Q: The target is an HTH arsR-type domain-containing protein from Leuconostoc, possibly just one domain of it. Its sequence is: MDQKLIIETEKIFKLLGNKQRLTILVLLRAHEYTVSEIIDILDMEQSAVSHQLKLLREAQLVQPKREGRKVVYALSDSHVLTLLKNAMDHVEHRLENDI

The binder is an 84-residue minibinder, starting as: PRFTFEQAHRTLRRAARDPRSGRRLDRIIDRLRRRSPGIARLFRRTLASDDAEWFRIAMRLMRLLGFDRIVRDLKRLYVAVARQ

Backbone model:
Amino acid sequence: MDQKLIIETEKIFKLLGNKQRLTILVLLRAHEYTVSEIIDILDMEQSAVSHQLKLLREAQLVQPKREGRKVVYALSDSHVLTLLKNAMDHVEHRLENDI
Amino acid sequence: PRFTFEQAHRTLRRAARDPRSGRRLDRIIDRLRRRSPGIARLFRRTLASDDAEWFRIAMRLMRLLGFDRIVRDLKRLYVAVARQ
């Protein structure tokens, strides 16, 4: 197995294993948002949101998009979306917290 | 007994229109607003929309952010309204 593949895959899972980054990703599943909107909705510090978005963008999990004069962030990788959805669905079934 | 997110969403949208259950819903949302105005605004928007997936995500966010008591109270409300 290619060592680079394993190392890069490990980086994705380590990135997803952070509560602030996971929360941002869950929010972005609903809609595209600006940094200011993410800060407001999640009640996070601006520097924390900016830092987490930088890490997510560098890992190609989110991408900035120009929308008029604003920059919005959206999810960029459908495979990561599927992985995240499956993981959350699994946990919900175990916890029986579906309504 | 379980409700789907779609059923819970429709039931809470109906509750919002009823004077009595609407006041109960407003009180729960006010408790959420005091802790997180942003999440409260998001949740309100899901009740104005027929998009159940948006509602599902809002409920997930509330649990991730530690609003378990709010989620429990919302569940109690839509169960009570659904029995009507």

Where does it sit on the target?

A: Its fourth helix lies across target T23, V26, L27 and A30, a largely nonpolar patch bordered by charged R29, D89 and E92. Its third helix meets target D40 and I41, while its first and fifth reach the target's last residue, I99. All structures and outcomes here are computed, not measured.

Q: Is the binder mutant R2→L predicted to be stronger or weaker than the start?

A: Neither, about on par, so the start stays. Binder R2, in the opening loop, forms a salt bridge with target E96, whereas leucine finds no lasting partner. Elsewhere, binder W54 gains contact with target H31. The bridge appears dispensable.

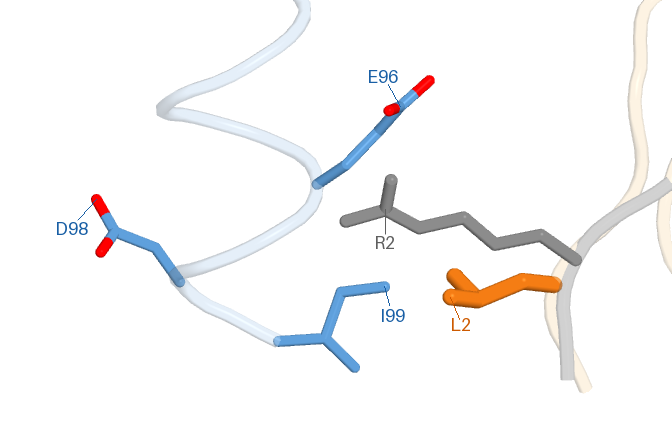
Binder R2→L near target E96, D98 and I99, with the old side chain gray, the new one orange and target residues blue. The close-ups each come from a single predicted structure, whose polar contacts are dashed; the text follows the consensus of the predictions, so the two can differ.

Q: Should I prioritize F5→M with L61→Y when choosing which binders to make?

A: No, deprioritize it; predicted binding falls. Binder F5 in helix 1 rests on target I99, and binder L61 in helix 4 on target V26 and L27. The mutant cannot be placed reliably. Tyrosine may be too bulky for that patch, but either substitution could be responsible.

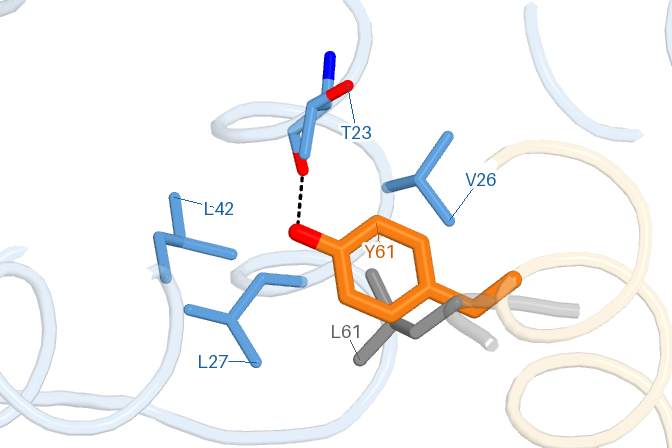
Binder L61→Y beside target T23, V26, L27 and L42.

Q: Is L65→E expected to keep, gain or lose binding?

A: It is likely to lose binding. Binder L65 in helix 4 leans against target T23, and with glutamate no dependable binding arrangement emerges. Partly burying a negative charge there is plausibly costly.

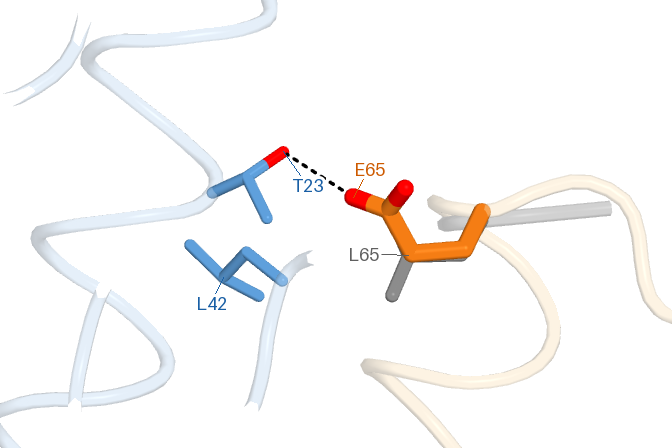
Binder L65→E beside target T23 and L42.

Q: Tell me plainly whether A8→M helps or harms binding.

A: Neither, really, in the prediction. Binder A8 in helix 1 touches target I99, while the longer methionine holds no steady contact. Binder K75 meets that isoleucine instead, which may compensate.

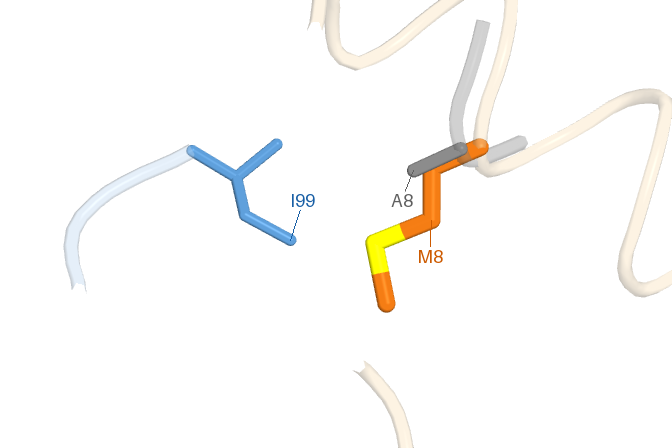
Binder A8→M near target I99.

Q: Is the G38→I mutant a stronger or weaker binder than the start?

A: Weaker, as modelled. Binder G38 in helix 3 just grazes target D40 and I41, and the mutant has no clear placement. Glycine has no side chain, so it may allow a close approach that branched isoleucine obstructs.

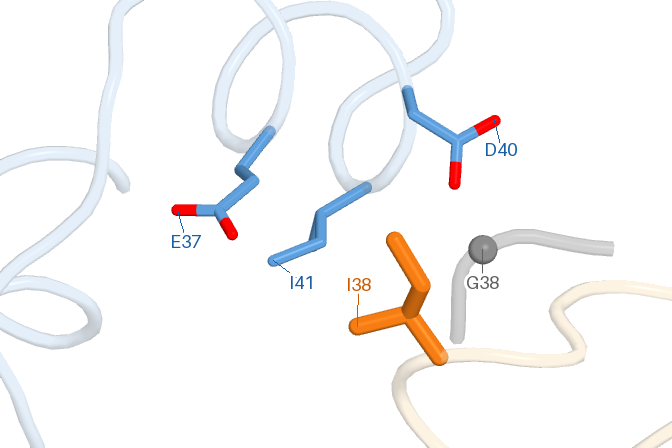
Binder G38→I beside target E37, D40 and I41.

Q: Should I prioritize T4→I?

A: There is no particular reason to; predicted binding is unchanged. Neither threonine nor isoleucine at this binder loop position engages the target consistently, so the extra hydrophobic surface seems to go unused.

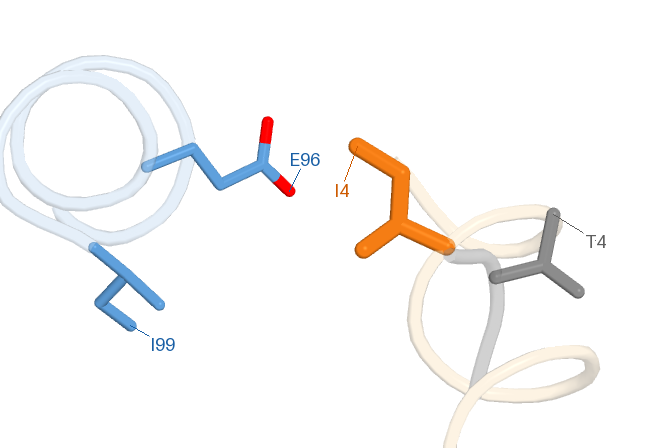
Binder T4→I with target E96 and I99.

Q: Would G38→N keep, gain or lose binding?

A: It is expected to lose binding. Glycine's light touch on target D40 and I41 again gives way to an uncertain placement. Since polar asparagine and nonpolar isoleucine both do harm, size looks more important than polarity. The start remains the best design so far.

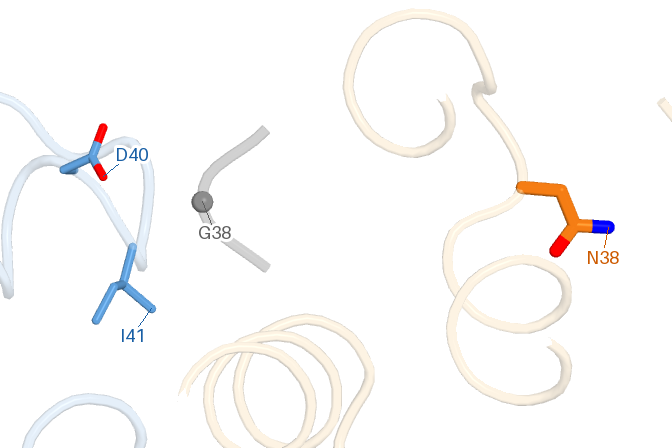
Binder G38→N laid onto the earlier design's pose, beside target D40 and I41.

Q: Does I57→V help or harm binding?

A: It helps, by prediction, and is carried forward. Binder I57 in helix 4 lies against target V26, R29 and A30; valine, one carbon smaller, retains V26 and A30. Binder W54 now meets target A30 and H31, and binder K75 reaches target I99, although binder R60 leaves target M88. The smaller side chain may let its neighbors settle more comfortably.

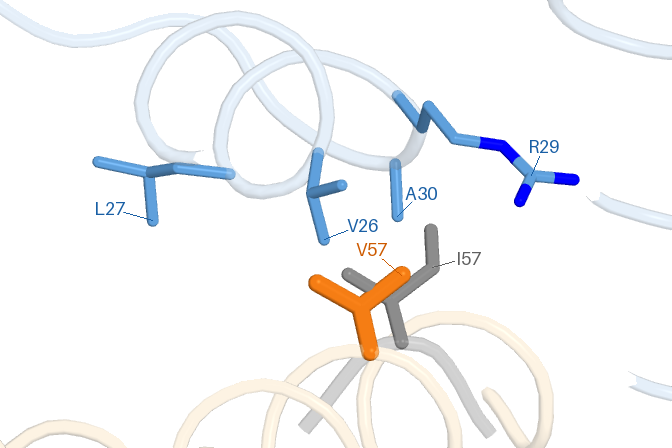
Binder I57→V among target V26, L27, R29 and A30.

Q: Is the mutant with I39→L and W54→N stronger or weaker than the best design so far?

A: Neither; it is predicted to be about on par, and is set aside. Binder I39 in helix 3 rests on target I41, which leucine only brushes. Binder W54 in helix 4 covers target A30 and H31 and hydrogen-bonds to target Y33, while asparagine keeps only A30. Either those lost contacts matter little or the substitutions offset each other.

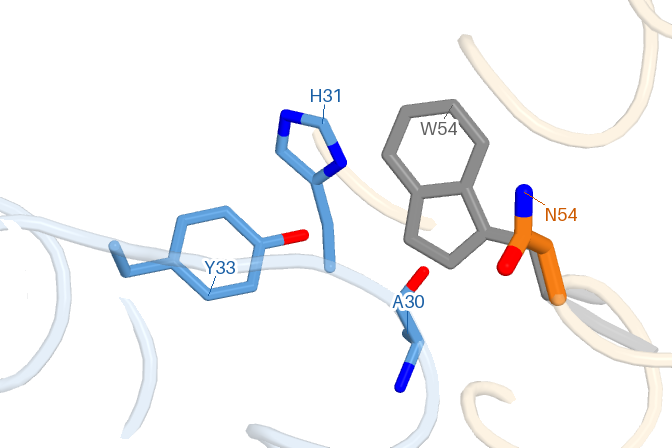
Binder W54→N beside target A30, H31 and Y33.

Q: Does R60→D deserve priority?

A: Yes, predicted binding rises sharply, making this the best design so far. Binder R60 in helix 4 hardly reaches target E92. Aspartate forms a salt bridge with target R29 and nestles against target M88, despite lying near the like charge of E92. Binder R63 also gains a bridge to target E92. The improved charge pairing probably outweighs changes elsewhere: binder V57 trades target V26 for L27, and binder I39 and K75 lose their packing against target I41 and I99, respectively.

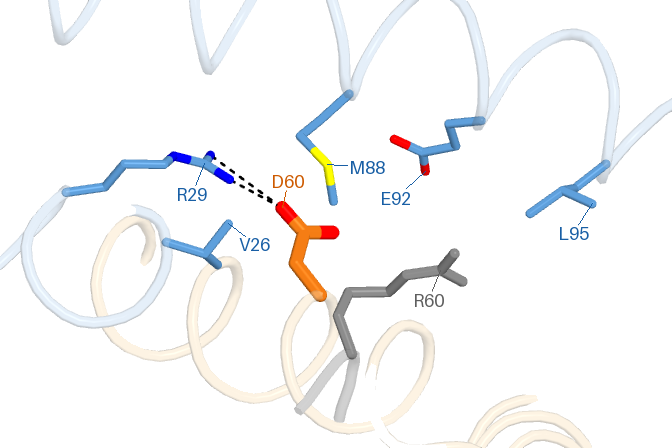
Binder R60→D among target V26, R29, M88, E92 and L95.

Q: Is the binder's L42→D expected to keep, gain or lose binding?

A: It is likely to lose a great deal. Binder L42 in helix 3 presses against target I41, and the aspartate mutant has no trustworthy fit. A short, charged side chain is a poor partner for isoleucine and might also unsettle the binder's helix.

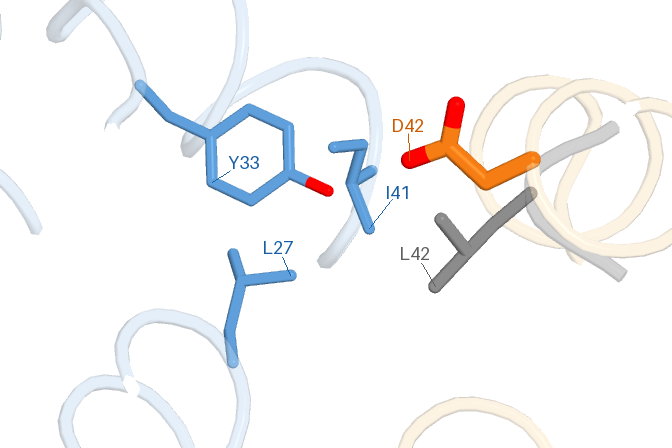
Binder L42→D near target L27, Y33 and I41.

Q: Plainly, does S36→M help or harm?

A: Neither, as computed, so serine stays. Binder S36, in a loop, skims target I41, whereas methionine lies against target L42. Binder I39 regains its packing with target I41, and the backbone hydrogen bond between binder L64 and target K19 is back. These added contacts bring no clear benefit.

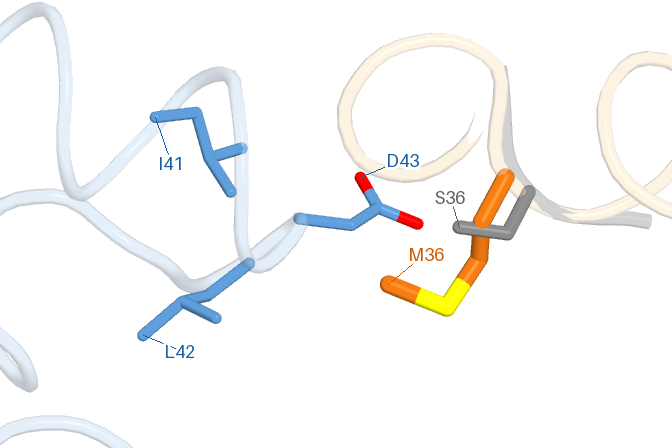
Binder S36→M near target I41, L42 and D43.

Q: Do R56→W and L61→R together make a stronger or weaker binder?

A: A much weaker one, in the prediction. Both sit in helix 4. Binder R56 bridges to target D89 and E92, though it is close to the target's positive R29 and K85. Binder L61 covers target T23, V26 and L27. The mutant cannot be positioned with confidence. Removing salt bridges and pushing a charge into a nonpolar patch could each hurt, and their shares are unknown.

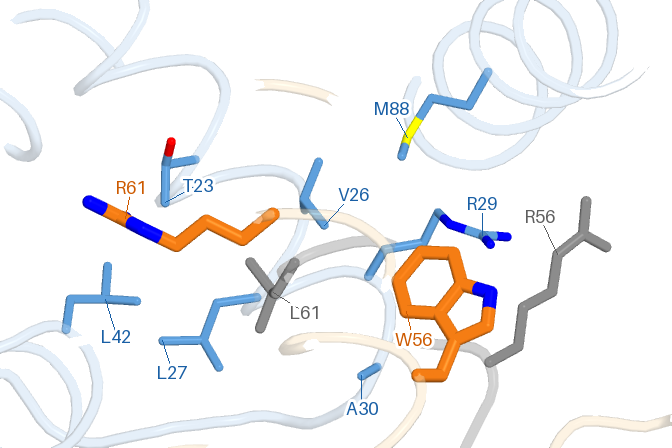
Binder R56→W and L61→R with target T23, V26, L27, R29, A30, L42 and M88.

Q: Should I prioritize G38→L with D60→W?

A: No; predicted binding falls steeply. Leucine presses on target E37 and I41, where glycine only grazes D40 and I41. Tryptophan contacts target M88, V91 and E92, hydrogen-bonding to the last, but gives up aspartate's bridge to target R29. The binder shifts, and its W54, V57 and R63 lose their links to target Y33, L27 and E92, respectively. Crowding and lost charge pairing may both contribute.

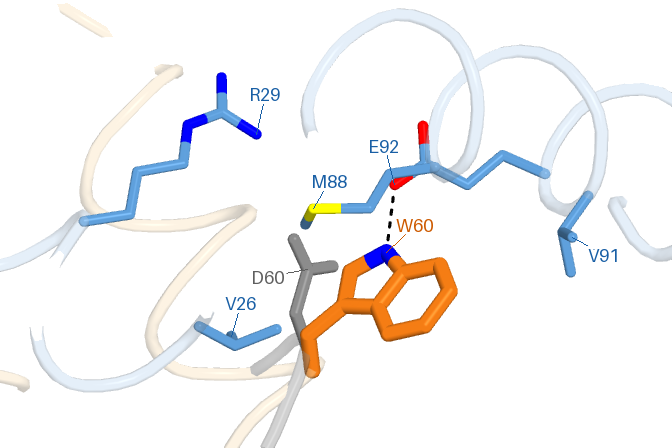
Binder D60→W among target V26, R29, M88, V91 and E92.

Q: Is G38→V with R63→L expected to keep, gain or lose binding?

A: It is likely to lose heavily. Valine sits against target D40 and I41, which glycine scarcely meets, while leucine in helix 4 replaces binder R63's bridge to target E92 with no stable contact. Binder W54 loses its hydrogen bond to target Y33, and binder V57 leaves target L27. This fits crowding at binder position 38, but the missing bridge may matter too.

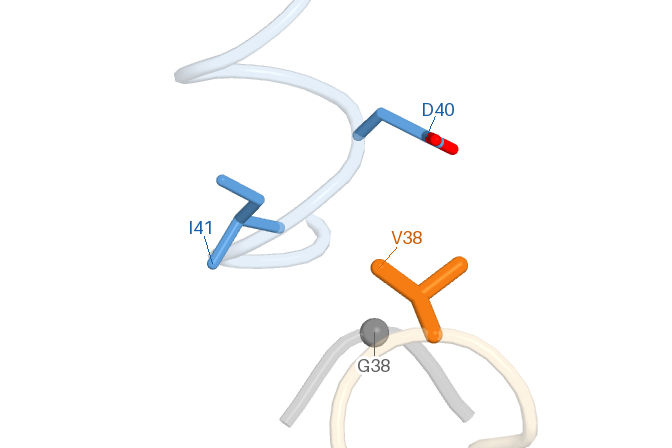
Binder G38→V beside target D40 and I41.

Q: Tell me whether G38→Y alone helps or harms.

A: It harms predicted binding severely. Where glycine lightly touches target D40 and I41, tyrosine leaves no convincing arrangement. There is presumably too little room for an aromatic ring.

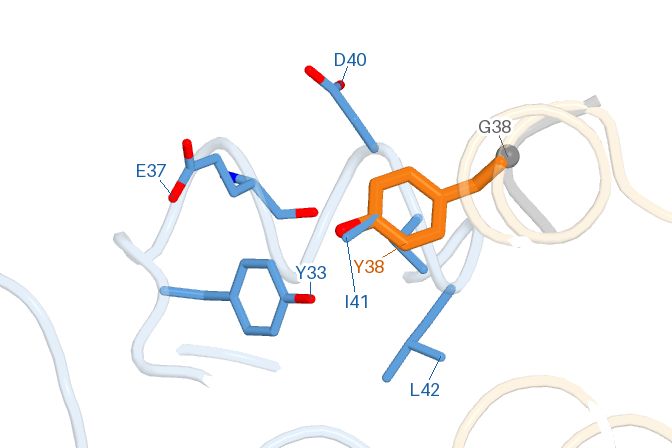
Binder G38→Y laid onto the earlier design's pose, with target Y33, E37, D40, I41 and L42.

Q: Is I39→L on its own stronger or weaker than the best design so far?

A: Stronger, as modelled, so it joins I57→V and R60→D. Binder I39 shares a backbone hydrogen bond with target I41; leucine only brushes that residue, while binder L64 gains a backbone hydrogen bond to target K19. The local contacts do not explain the gain. The earlier neutral result includes W54→N and lacks R60→D, so context may matter.

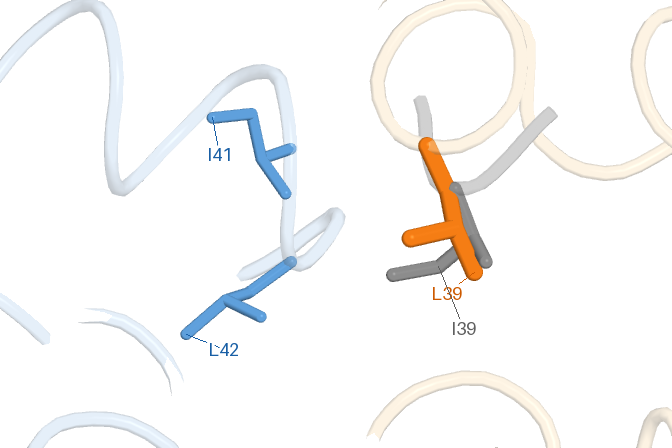
Binder I39→L beside target I41 and L42.

Q: Should I prioritize S36→M with K75→R?

A: Yes; predicted binding rises, and both are carried forward. Methionine again exchanges serine's faint touch on target I41 for packing against target L42. In helix 5, binder K75 hardly meets target I99, whereas arginine lies along target D98 and I99. Binder F3 also gains a backbone hydrogen bond with target I99. The earlier neutral result for S36→M hints at a role for arginine, but the background differs, so neither gets sole credit.

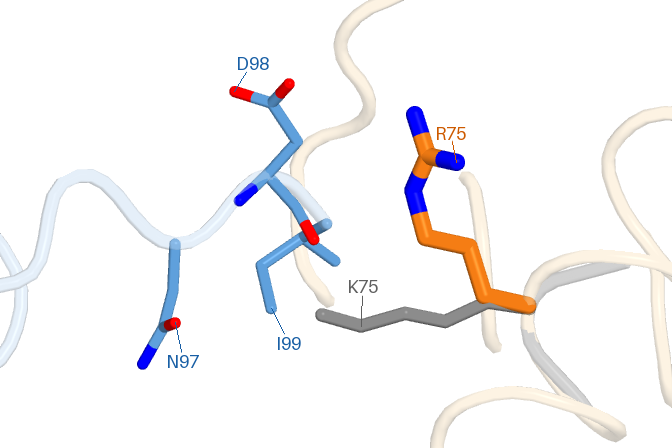
Binder K75→R near target N97, D98 and I99.

Q: Would M62→F with L65→Q keep, gain or lose binding?

A: It is expected to keep it, and the best design so far stands. In binder helix 4, neither methionine nor phenylalanine at position 62 holds a target contact. Binder L65 rests on target T23, while glutamine just skims target T23 and L42. This suggests that glutamate's earlier penalty comes more from charge than from losing leucine, though the mutants differ elsewhere too.

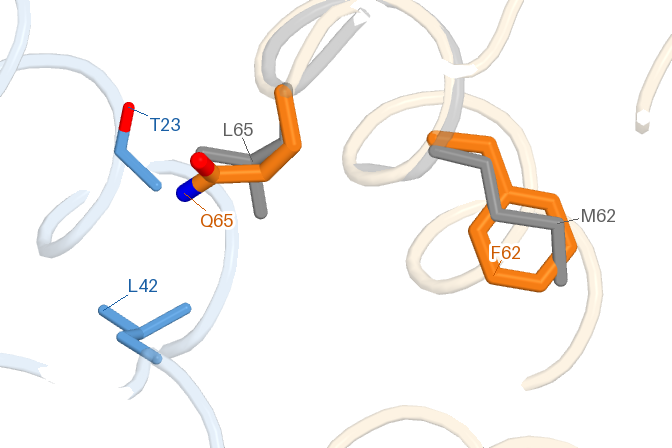
Binder L65→Q and M62→F with target T23 and L42.

Q: Which design comes out best overall?

A: The one combining S36→M, I39→L, I57→V, R60→D and K75→R. It is predicted to bind far better than the start, with a confidently modelled interface. Its sequence is: PRFTFEQAHRTLRRAARDPRSGRRLDRIIDRLRRRMPGLARLFRRTLASDDAEWFRVAMDLMRLLGFDRIVRDLRRLYVAVARQ

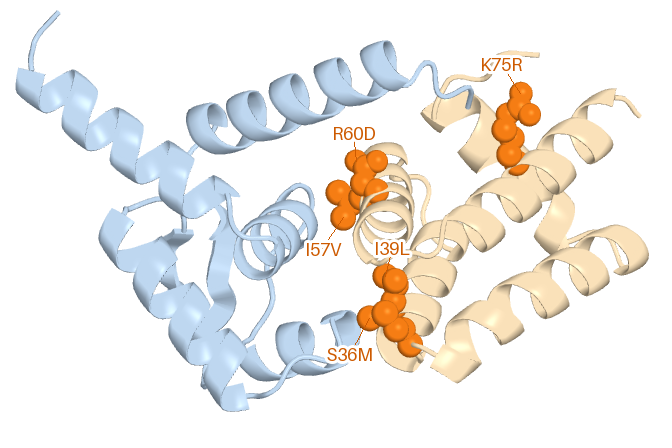
The whole final complex, with the target pale blue, the binder pale orange and side chains that differ from the start as orange spheres.

Q: What does this target want from a binder?

A: The predictions favor a helix with modestly sized nonpolar side chains, binder V57 and L61, over the patch around target V26 and L27. Beside it they favor matched charges, above all binder D60 facing target R29. Binder R56 and R63 pair with the acidic area at target D89 and E92, although neither is changed in isolation.

Near target D40 and I41, they favor glycine at binder position 38 and leucines at 39 and 42. At the edges, binder M36 against target L42 and binder R75 along target D98 and I99 are favored as a pair. The binder's aromatic F3, F5 and Y78 also gather around target I99, with their individual value unresolved.

The predictions argue against adding a larger side chain at binder position 38, placing a negative charge at 42 or 65, or using combinations that put bulk or charge at 61 or remove the central salt bridges. Extra contacts alone are a poor guide: predicted binding seems to depend more on matching charges and leaving room where the proteins come close.